The target was shikimate kinase from Thermomicrobia.

Target sequence: MKIALVGGCGSGKTTIAAELKRAGHDAYIVGQEHSEVRTLWAVRSPEAVVYLHVTLDAVRERRGEHWPGWLYKKQQQRLKNAYEAADVLVNTAEQTVEESVEAILAMFPGDGDHESSAD

Starting binder sequence: GPSRRERNRAMLRRLRRMLRNIKELAKRVEEESGDDDEELRESMEFLRVQMRNLNEESSEEDLEEFEFILMDFQEHAREKLRRVRRRRRRR

Computed backbone of the complex, before any changes:
């Protein structure tokens, strides 16, 4: 199935996308410069939009203690529309990659049945 | 492979140019405001440290992510400069 992943720096987008692709899904990352567009994540007609939430503390733990607070806030503001529109909200600050992938897939029972039916 | 490494070298050159431009923009904010800007200075140090961690062996994703970070810094500094210039126009 086609899954759009949206989230700020340090949210785990790339790792989660890779695991979803390994599980046979068409997972893709919405670029940050495109996330300000109200419906950009919908342009490819995804079956699901997944918002990957991360906290400033988690970003600083993963990317460096000096990660600027203003940068985190700017990214959060840019992503506000995606947060409001997402089908699935995943708190990656509180979960492993495996737990995040499991949470996403739990929203789509019978994943093989959905791969070609959405047109 | 060599083509990935060549792409990374070109990207690193672009990232260095962007960082130089952001340094100049931050300098102009302080010059035109007449004040030191601690937030920008700390942010520039953050960028310098992040840039040193990148090289030709970095993933393309890491390089692209840093490009987006630089774009956000550039926009942030431009907004500060616009605020300074609005205040000067009102004199």
């Amino acid at each position: 199935m086609k899954i759009a992943l949206v989230g700020g720096c340090g949210s785990g987008k790339t790792t989660i996308a890779a695991e979803l692709k390994r599980a046979g899904h068409d997972a893709y990352i919405v670029g940050q410069e495109h996330s300000e567009v109200r419906t950009l994540w919908a342009v490819r007609s995804p079956e699901a939009v997944v918002y990957l939430h991360v906290t400033l503390d988690a970003v600083r733990e993963r990317r460096g203690e000096h990660w600027p607070g203003w940068l985190y806030k700017k990214q959060q503001q840019r992503l506000k529309n995606a947060y409001e529109a997402a089908d699935v909200l995943v708190n990656t600050a509180e979960q492993t990659v495996e737990e995040s992938v499991e949470a996403i897939l739990a929203m789509f029972p019978g994943d093989g049945d959905h791969e070609s039916s959405a047109d | 492979g060599p083509s990935r490494r060549e792409r990374n070298r070109a990207m690193l050159r672009r990232l260095r140019r962007m960082l130089r431009n952001i340094k100049e923009l931050a300098k102009r904010v302080e010059e035109e405001s007449g004040d030191d800007d601690e937030e920008l200075r700390e942010s520039m140090e953050f960028l310098r440290v992040q840039m040193r961690n990148l090289n030709e062996e970095s993933s393309e994703e890491d390089l692209e992510e840093f490009e987006f970070i630089l774009m956000d810094f550039q926009e942030h500094a431009r907004e500060k400069l616009r605020r300074v210039r609005r205040r000067r126009r009102r004199r």

All structures here were computed, and the effect of each mutation was inferred from those predictions rather than measured.

## Variant 1: S43I

S43I, in helix 2 of the binder, was predicted to be deleterious. The original serine formed a hydrogen bond with W70 of the target. Isoleucine could only lie against that ring, and the binder also lost the contacts of E39 with target W70 and F46 with target P68. A branched, nonpolar side chain may have fitted poorly here. The starting design remained the parent.

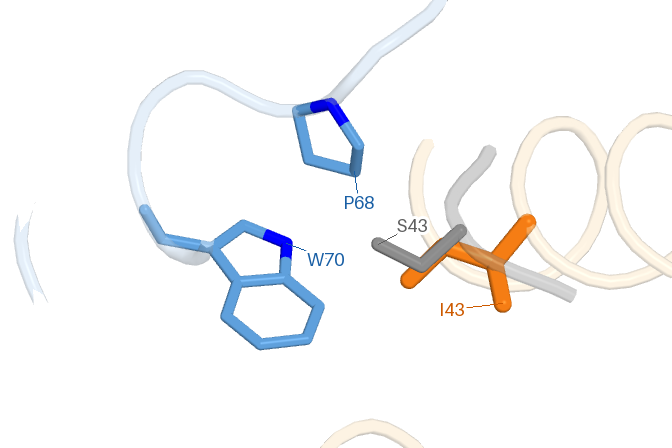
S43I near target P68 and W70, with the old side chain in gray, the new one in orange and target residues in blue. Each close-up shows one of several predicted models, with close polar atoms joined by dashes; some don't hold up in repeat predictions, and the text doesn't count them.

## Variant 2: D72R

D72R brought a large predicted loss. In the parent, D72 on helix 3 rested against target L71 and K74 and formed a salt bridge with target R78. With arginine there, the binder could not be placed with confidence, so no new contacts could be read. A long, positive side chain facing a lysine and an arginine was a likely source of repulsion.

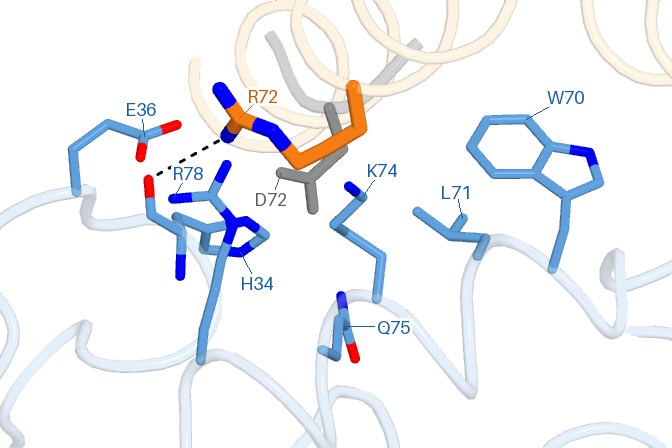
D72R with target residues including L71, K74 and R78.

## Variant 3: S43F

Predicted affinity was lower with S43F. Phenylalanine gave up the serine's hydrogen bond to target W70 and instead lay against both P68 and W70 of the target. Stacking a ring against proline and tryptophan is often favorable, but the result suggested that this position was poorly suited to nonpolar bulk.

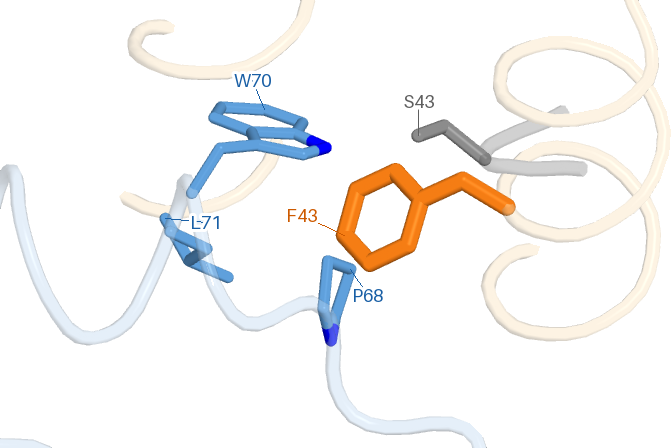
S43F beside target P68, W70 and L71.

## Variant 4: F46M/D72E

The pair F46M/D72E was predicted to be deleterious. On helix 2, F46 had covered the target loop residues H66, W67 and P68, whereas methionine reached only W67 and P68. E72 kept the salt bridge to target R78 and the contact with L71 but no longer touched K74, and binder E75 also paired with R78. This variant alone could not show which mutation was responsible.

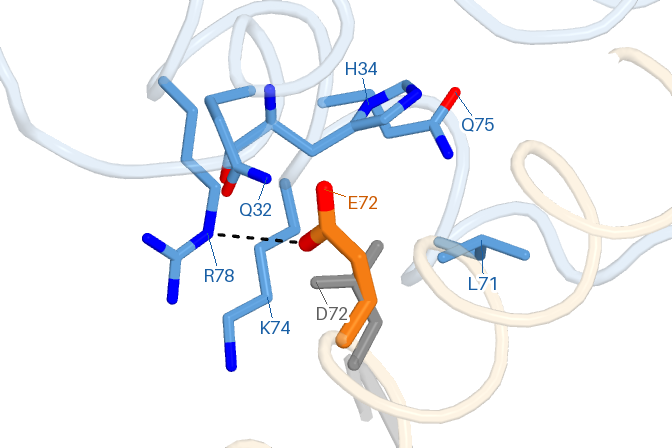
D72E with target residues including L71, K74 and R78.

## Variant 5: F46M

F46M alone gave a large predicted gain and became the new parent. Methionine touched the same target residues as phenylalanine had: H66, W67 and P68. Around it, binder E42 gained a contact with target H66, and binder Q50 formed a hydrogen bond to the backbone of target R63. The gain came even though binder S43 lost its hydrogen bond to target W70 and binder E65 moved close to the like-charged target E33.

A slimmer, flexible side chain may have let helix 2 settle more closely against the loop. The comparison also implicated D72E in variant 4: alongside M46, lengthening that acid by one carbon more than erased the benefit.

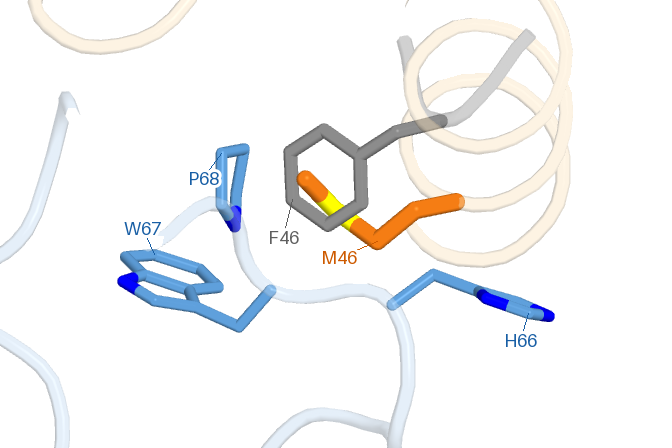
F46M against target H66, W67 and P68.

## Variant 6: E39K

With E39K, predicted affinity fell sharply. The glutamate on helix 2 had leaned on target W70, while lysine found no stable partner. The whole binder shifted, separating M46 from target P68 and F68 from target H34, although binder Q50 made a hydrogen bond to target R63. The charge reversal may have been unfavorable near a target surface already carrying several basic residues.

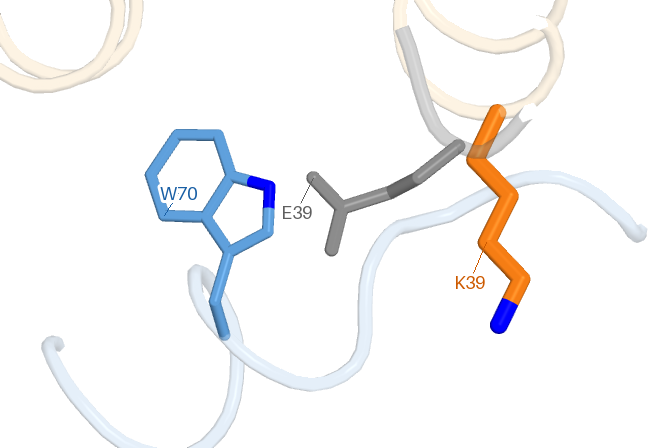
E39K near target W70.

## Variant 7: I69F

I69F was predicted to be neutral. The isoleucine on helix 3 touched target C9 and W67. Phenylalanine kept these contacts and extended to target H34 and L71, while binder S43 regained its hydrogen bond to target W70. The site evidently had room for a ring, but the extra contacts brought no predicted benefit, and I69 was retained.

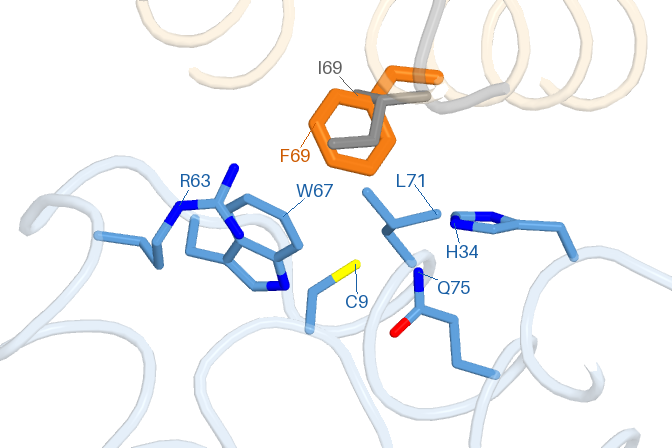
I69F among target residues including C9, H34, W67 and L71.

## Variant 8: D72W

D72W was predicted to be strongly deleterious. The parent's aspartate sat against target W70, L71 and K74 and paired with target R78. The tryptophan variant yielded no reliable binding arrangement. It removed the negative charge and added a large ring system at once, and either change could have contributed.

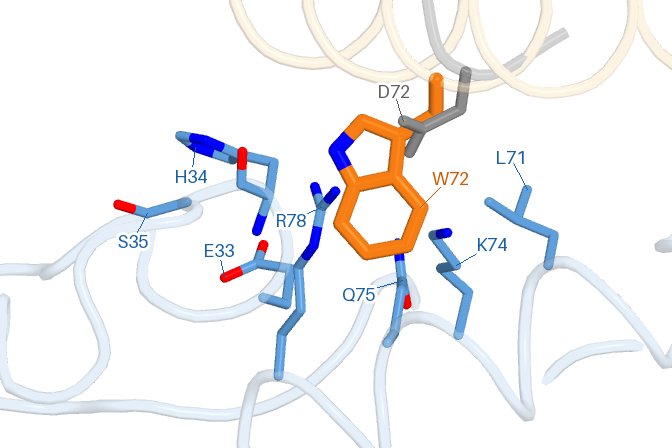
D72W with target residues including L71, K74 and R78.

## Variant 9: E42N/E61H

Predicted affinity rose with E42N/E61H, and both mutations were carried into the new parent. On helix 2, asparagine kept the contact that E42 had made with target H66. On helix 3, E61 had lacked a consistent partner, and histidine only grazed target T14 and I29. Binder M46 lost its contact with target P68.

These small changes did not explain the gain. Both mutations removed a negative charge, which may have mattered, but neither was tested alone.

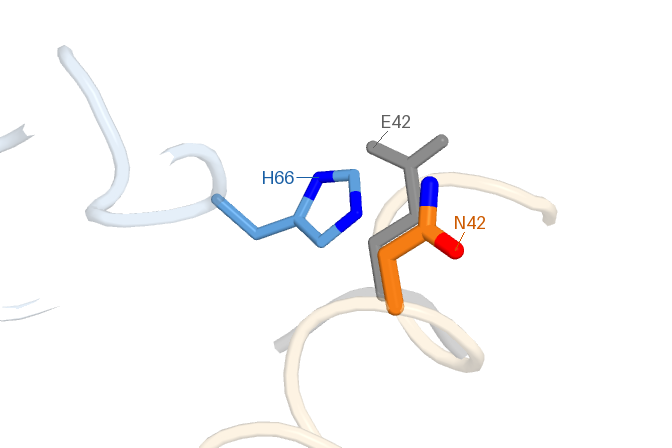
E42N beside target H66.

## Variant 10: F68Y

F68Y left predicted affinity essentially unchanged. Tyrosine lay against target H34 just as phenylalanine had on helix 3, and binder M46 recovered its contact with target P68. The added hydroxyl found no hydrogen-bonding partner on the target, so the two rings appeared interchangeable. The parent kept F68.

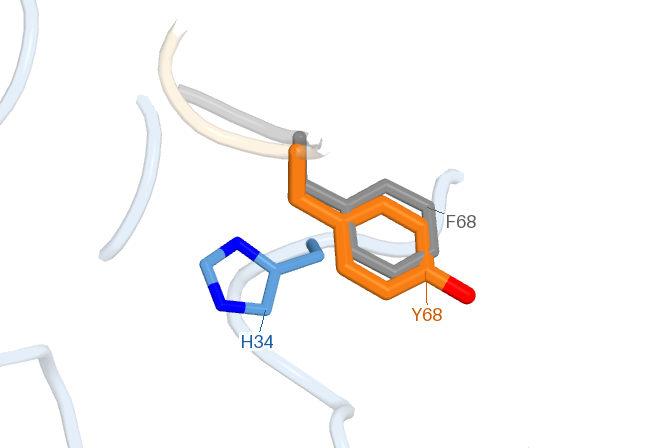
F68Y against target H34.

## Variant 11: E75D

E75D was neutral in the prediction and was not adopted. Binder E75 had formed a salt bridge with target K74 in the starting design, but in the current parent it only brushed that lysine. The shorter aspartate made no lasting contact with the target. An already marginal interaction was apparently cheap to lose.

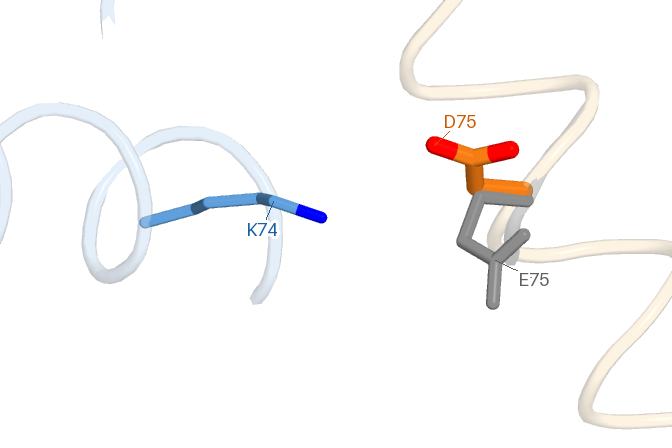
E75D near target K74.

## Variant 12: H61F/I69L

The combination H61F/I69L produced neither a predicted gain nor a loss. F61 sat more firmly on target T14 and I29 than the histidine had. L69 kept the contact with target W67 but lost the one with C9, and binder F73 gained a contact with target L71. Both positions may have been tolerant, or opposing effects may have cancelled. Neither mutation was kept.

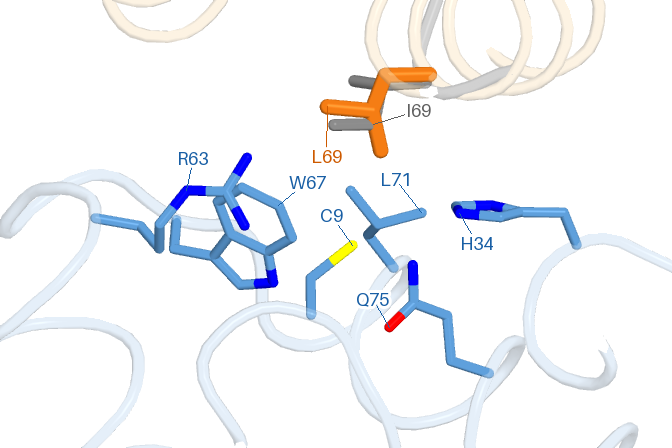
I69L among target residues including C9, W67 and L71.

## Variant 13: S43D

S43D was predicted to be neutral, so the serine stayed. In this parent, S43 only skimmed target P68, whereas aspartate formed a hydrogen bond with target W70. Binder M46 regained target P68, but binder N42 left target H66 and binder H76 lost its own hydrogen bond to W70. In effect, the tryptophan exchanged one partner for another. Unlike isoleucine and phenylalanine in the starting design, this small polar residue was tolerated.

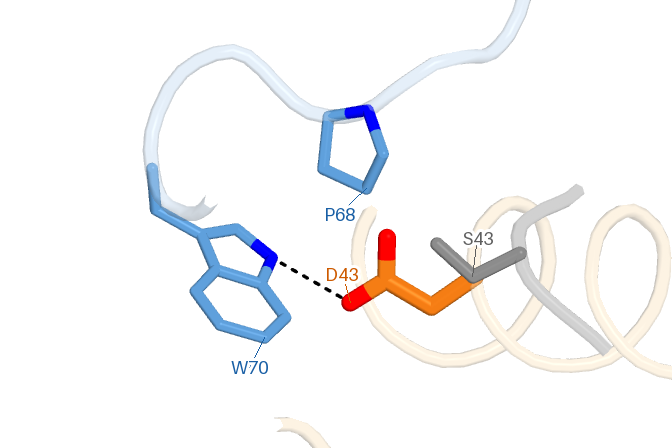
S43D near target P68 and W70.

## Variant 14: S43M/H76V

A large predicted loss followed S43M/H76V. Methionine lay against target W70, where the serine had only lightly touched P68. On helix 3, H76 had both rested on that tryptophan and formed a hydrogen bond with it, and valine kept only the nonpolar contact. The result agreed with the earlier losses from nonpolar residues at position 43, but the missing histidine hydrogen bond was also a plausible cause. The two effects could not be separated.

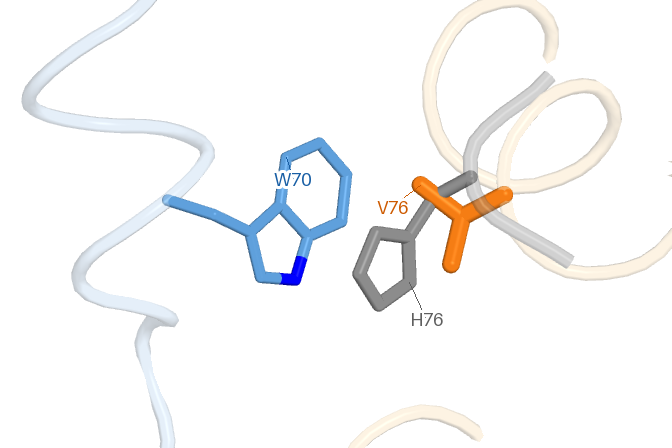
H76V beside target W70.

## Variant 15: E39H

Predicted affinity was about the same with E39H, which was not carried forward. The parent's glutamate formed a hydrogen bond with target W70, while histidine had no regular contact with the target. That bond therefore seemed dispensable. Since lysine and histidine both lost touch with W70, the damage from E39K more probably came from its positive charge than from the missing contact.

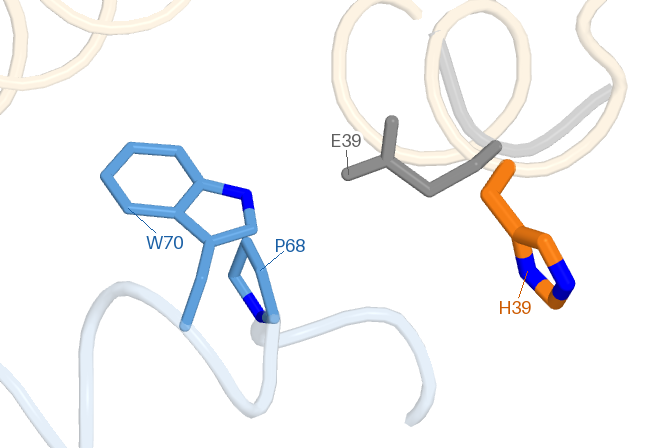
E39H near target P68 and W70.

## Variant 16: F68G

F68G had no appreciable effect on predicted affinity. Phenylalanine had rested on target H34, and glycine left only a trace of that contact. Together with F68Y, this suggested that the ring contributed little despite lying in the interface. Glycine generally destabilizes helices, so it had no obvious advantage, and F68 remained.

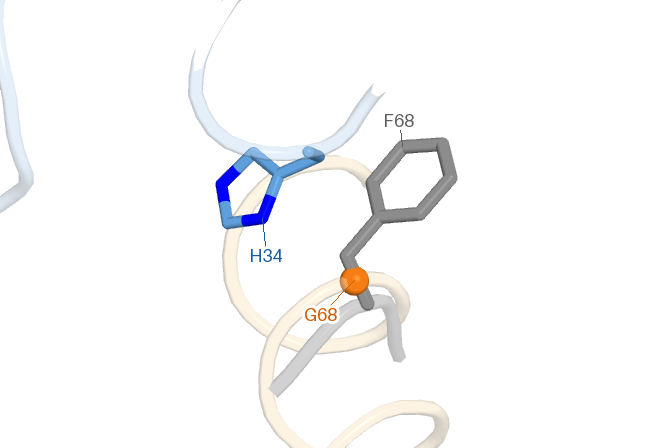
F68G near target H34.

## Variant 17: D72W

D72W, now made in the parent from variant 9, again gave much lower predicted affinity. Here the aspartate formed salt bridges with both K74 and R78 of the target and touched its W70 and L71. This time the tryptophan could be placed, and it spread across all of those residues as well as target H34 and Q75.

Elsewhere, binder M46 regained target P68, binder D62 formed a hydrogen bond with target T14, and binder E65 paired with target K13. The broader contact apparently could not make up for the salt bridges lost at position 72.

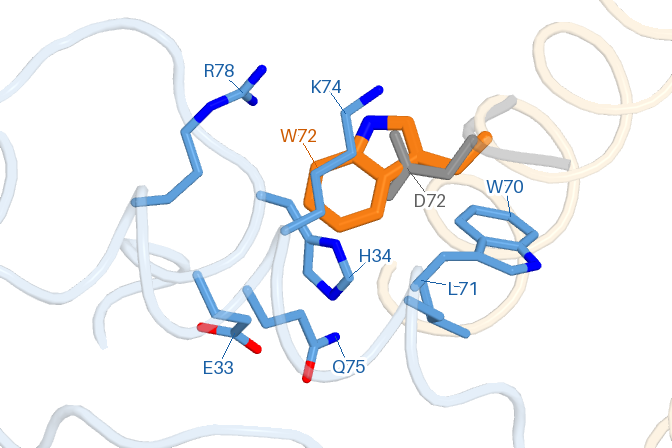
D72W among target residues including H34, W70, L71, K74 and R78.

## Variant 18: D72F

D72F was also predicted to be strongly deleterious. Phenylalanine lay against target W70, L71, K74 and R78, the same neighbors the aspartate had, but could form no salt bridges. A new hydrogen bond from binder Q50 to target R63 did not compensate. Read with the arginine, tryptophan and glutamate variants, this suggested that the site needed both a negative charge and a short reach.

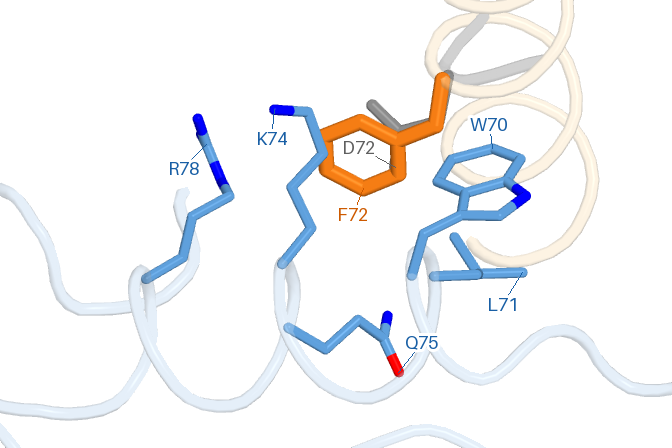
D72F among target W70, L71, K74, Q75 and R78.

## What the predictions favored

The best design was variant 9, carrying E42N/F46M/E61H, with much higher predicted affinity than the starting design and a confidently modelled interface.

Final binder sequence: GPSRRERNRAMLRRLRRMLRNIKELAKRVEEESGDDDEELRNSMEMLRVQMRNLNEESSEHDLEEFEFILMDFQEHAREKLRRVRRRRRRR

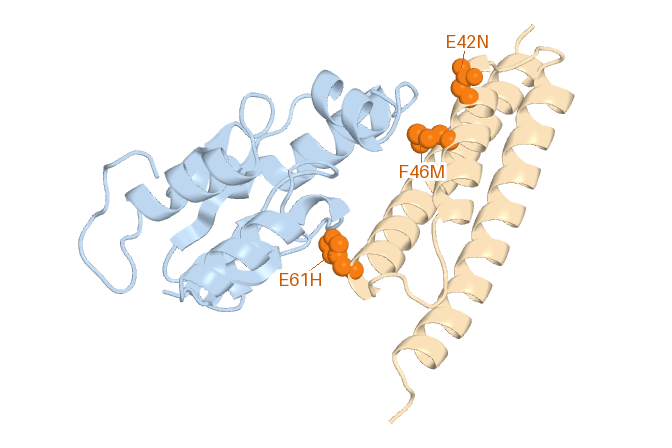
The final complex, with the target in pale blue, the binder in pale orange and side chains that differ from the start as orange spheres.

The predictions favored two features most clearly. One was aspartate at binder position 72, paired with target K74 and R78, where positive, aromatic and longer acidic replacements all fared worse. The other was flexible methionine rather than phenylalanine at binder position 46, against the target loop around W67. N42 and H61 were favored as a pair, with their separate roles unresolved.

Around target W70, the predictions favored a small polar residue at binder position 43, and glutamate or histidine at 39. Binder H76 formed a hydrogen bond with this tryptophan and was replaced only in a losing double mutant. Binder F73, against target P68 and W70, and binder E65, paired with target R63, also lined the interface but were never varied. Binder position 69, near target C9 and W67, accepted the hydrophobic side chains tried, and positions 68 and 75 appeared permissive.

The changes to avoid, according to the predictions, were lysine at binder position 39, bulky nonpolar residues at 43, and trading the short acid at 72 for a larger side chain, even one that touched more of the target.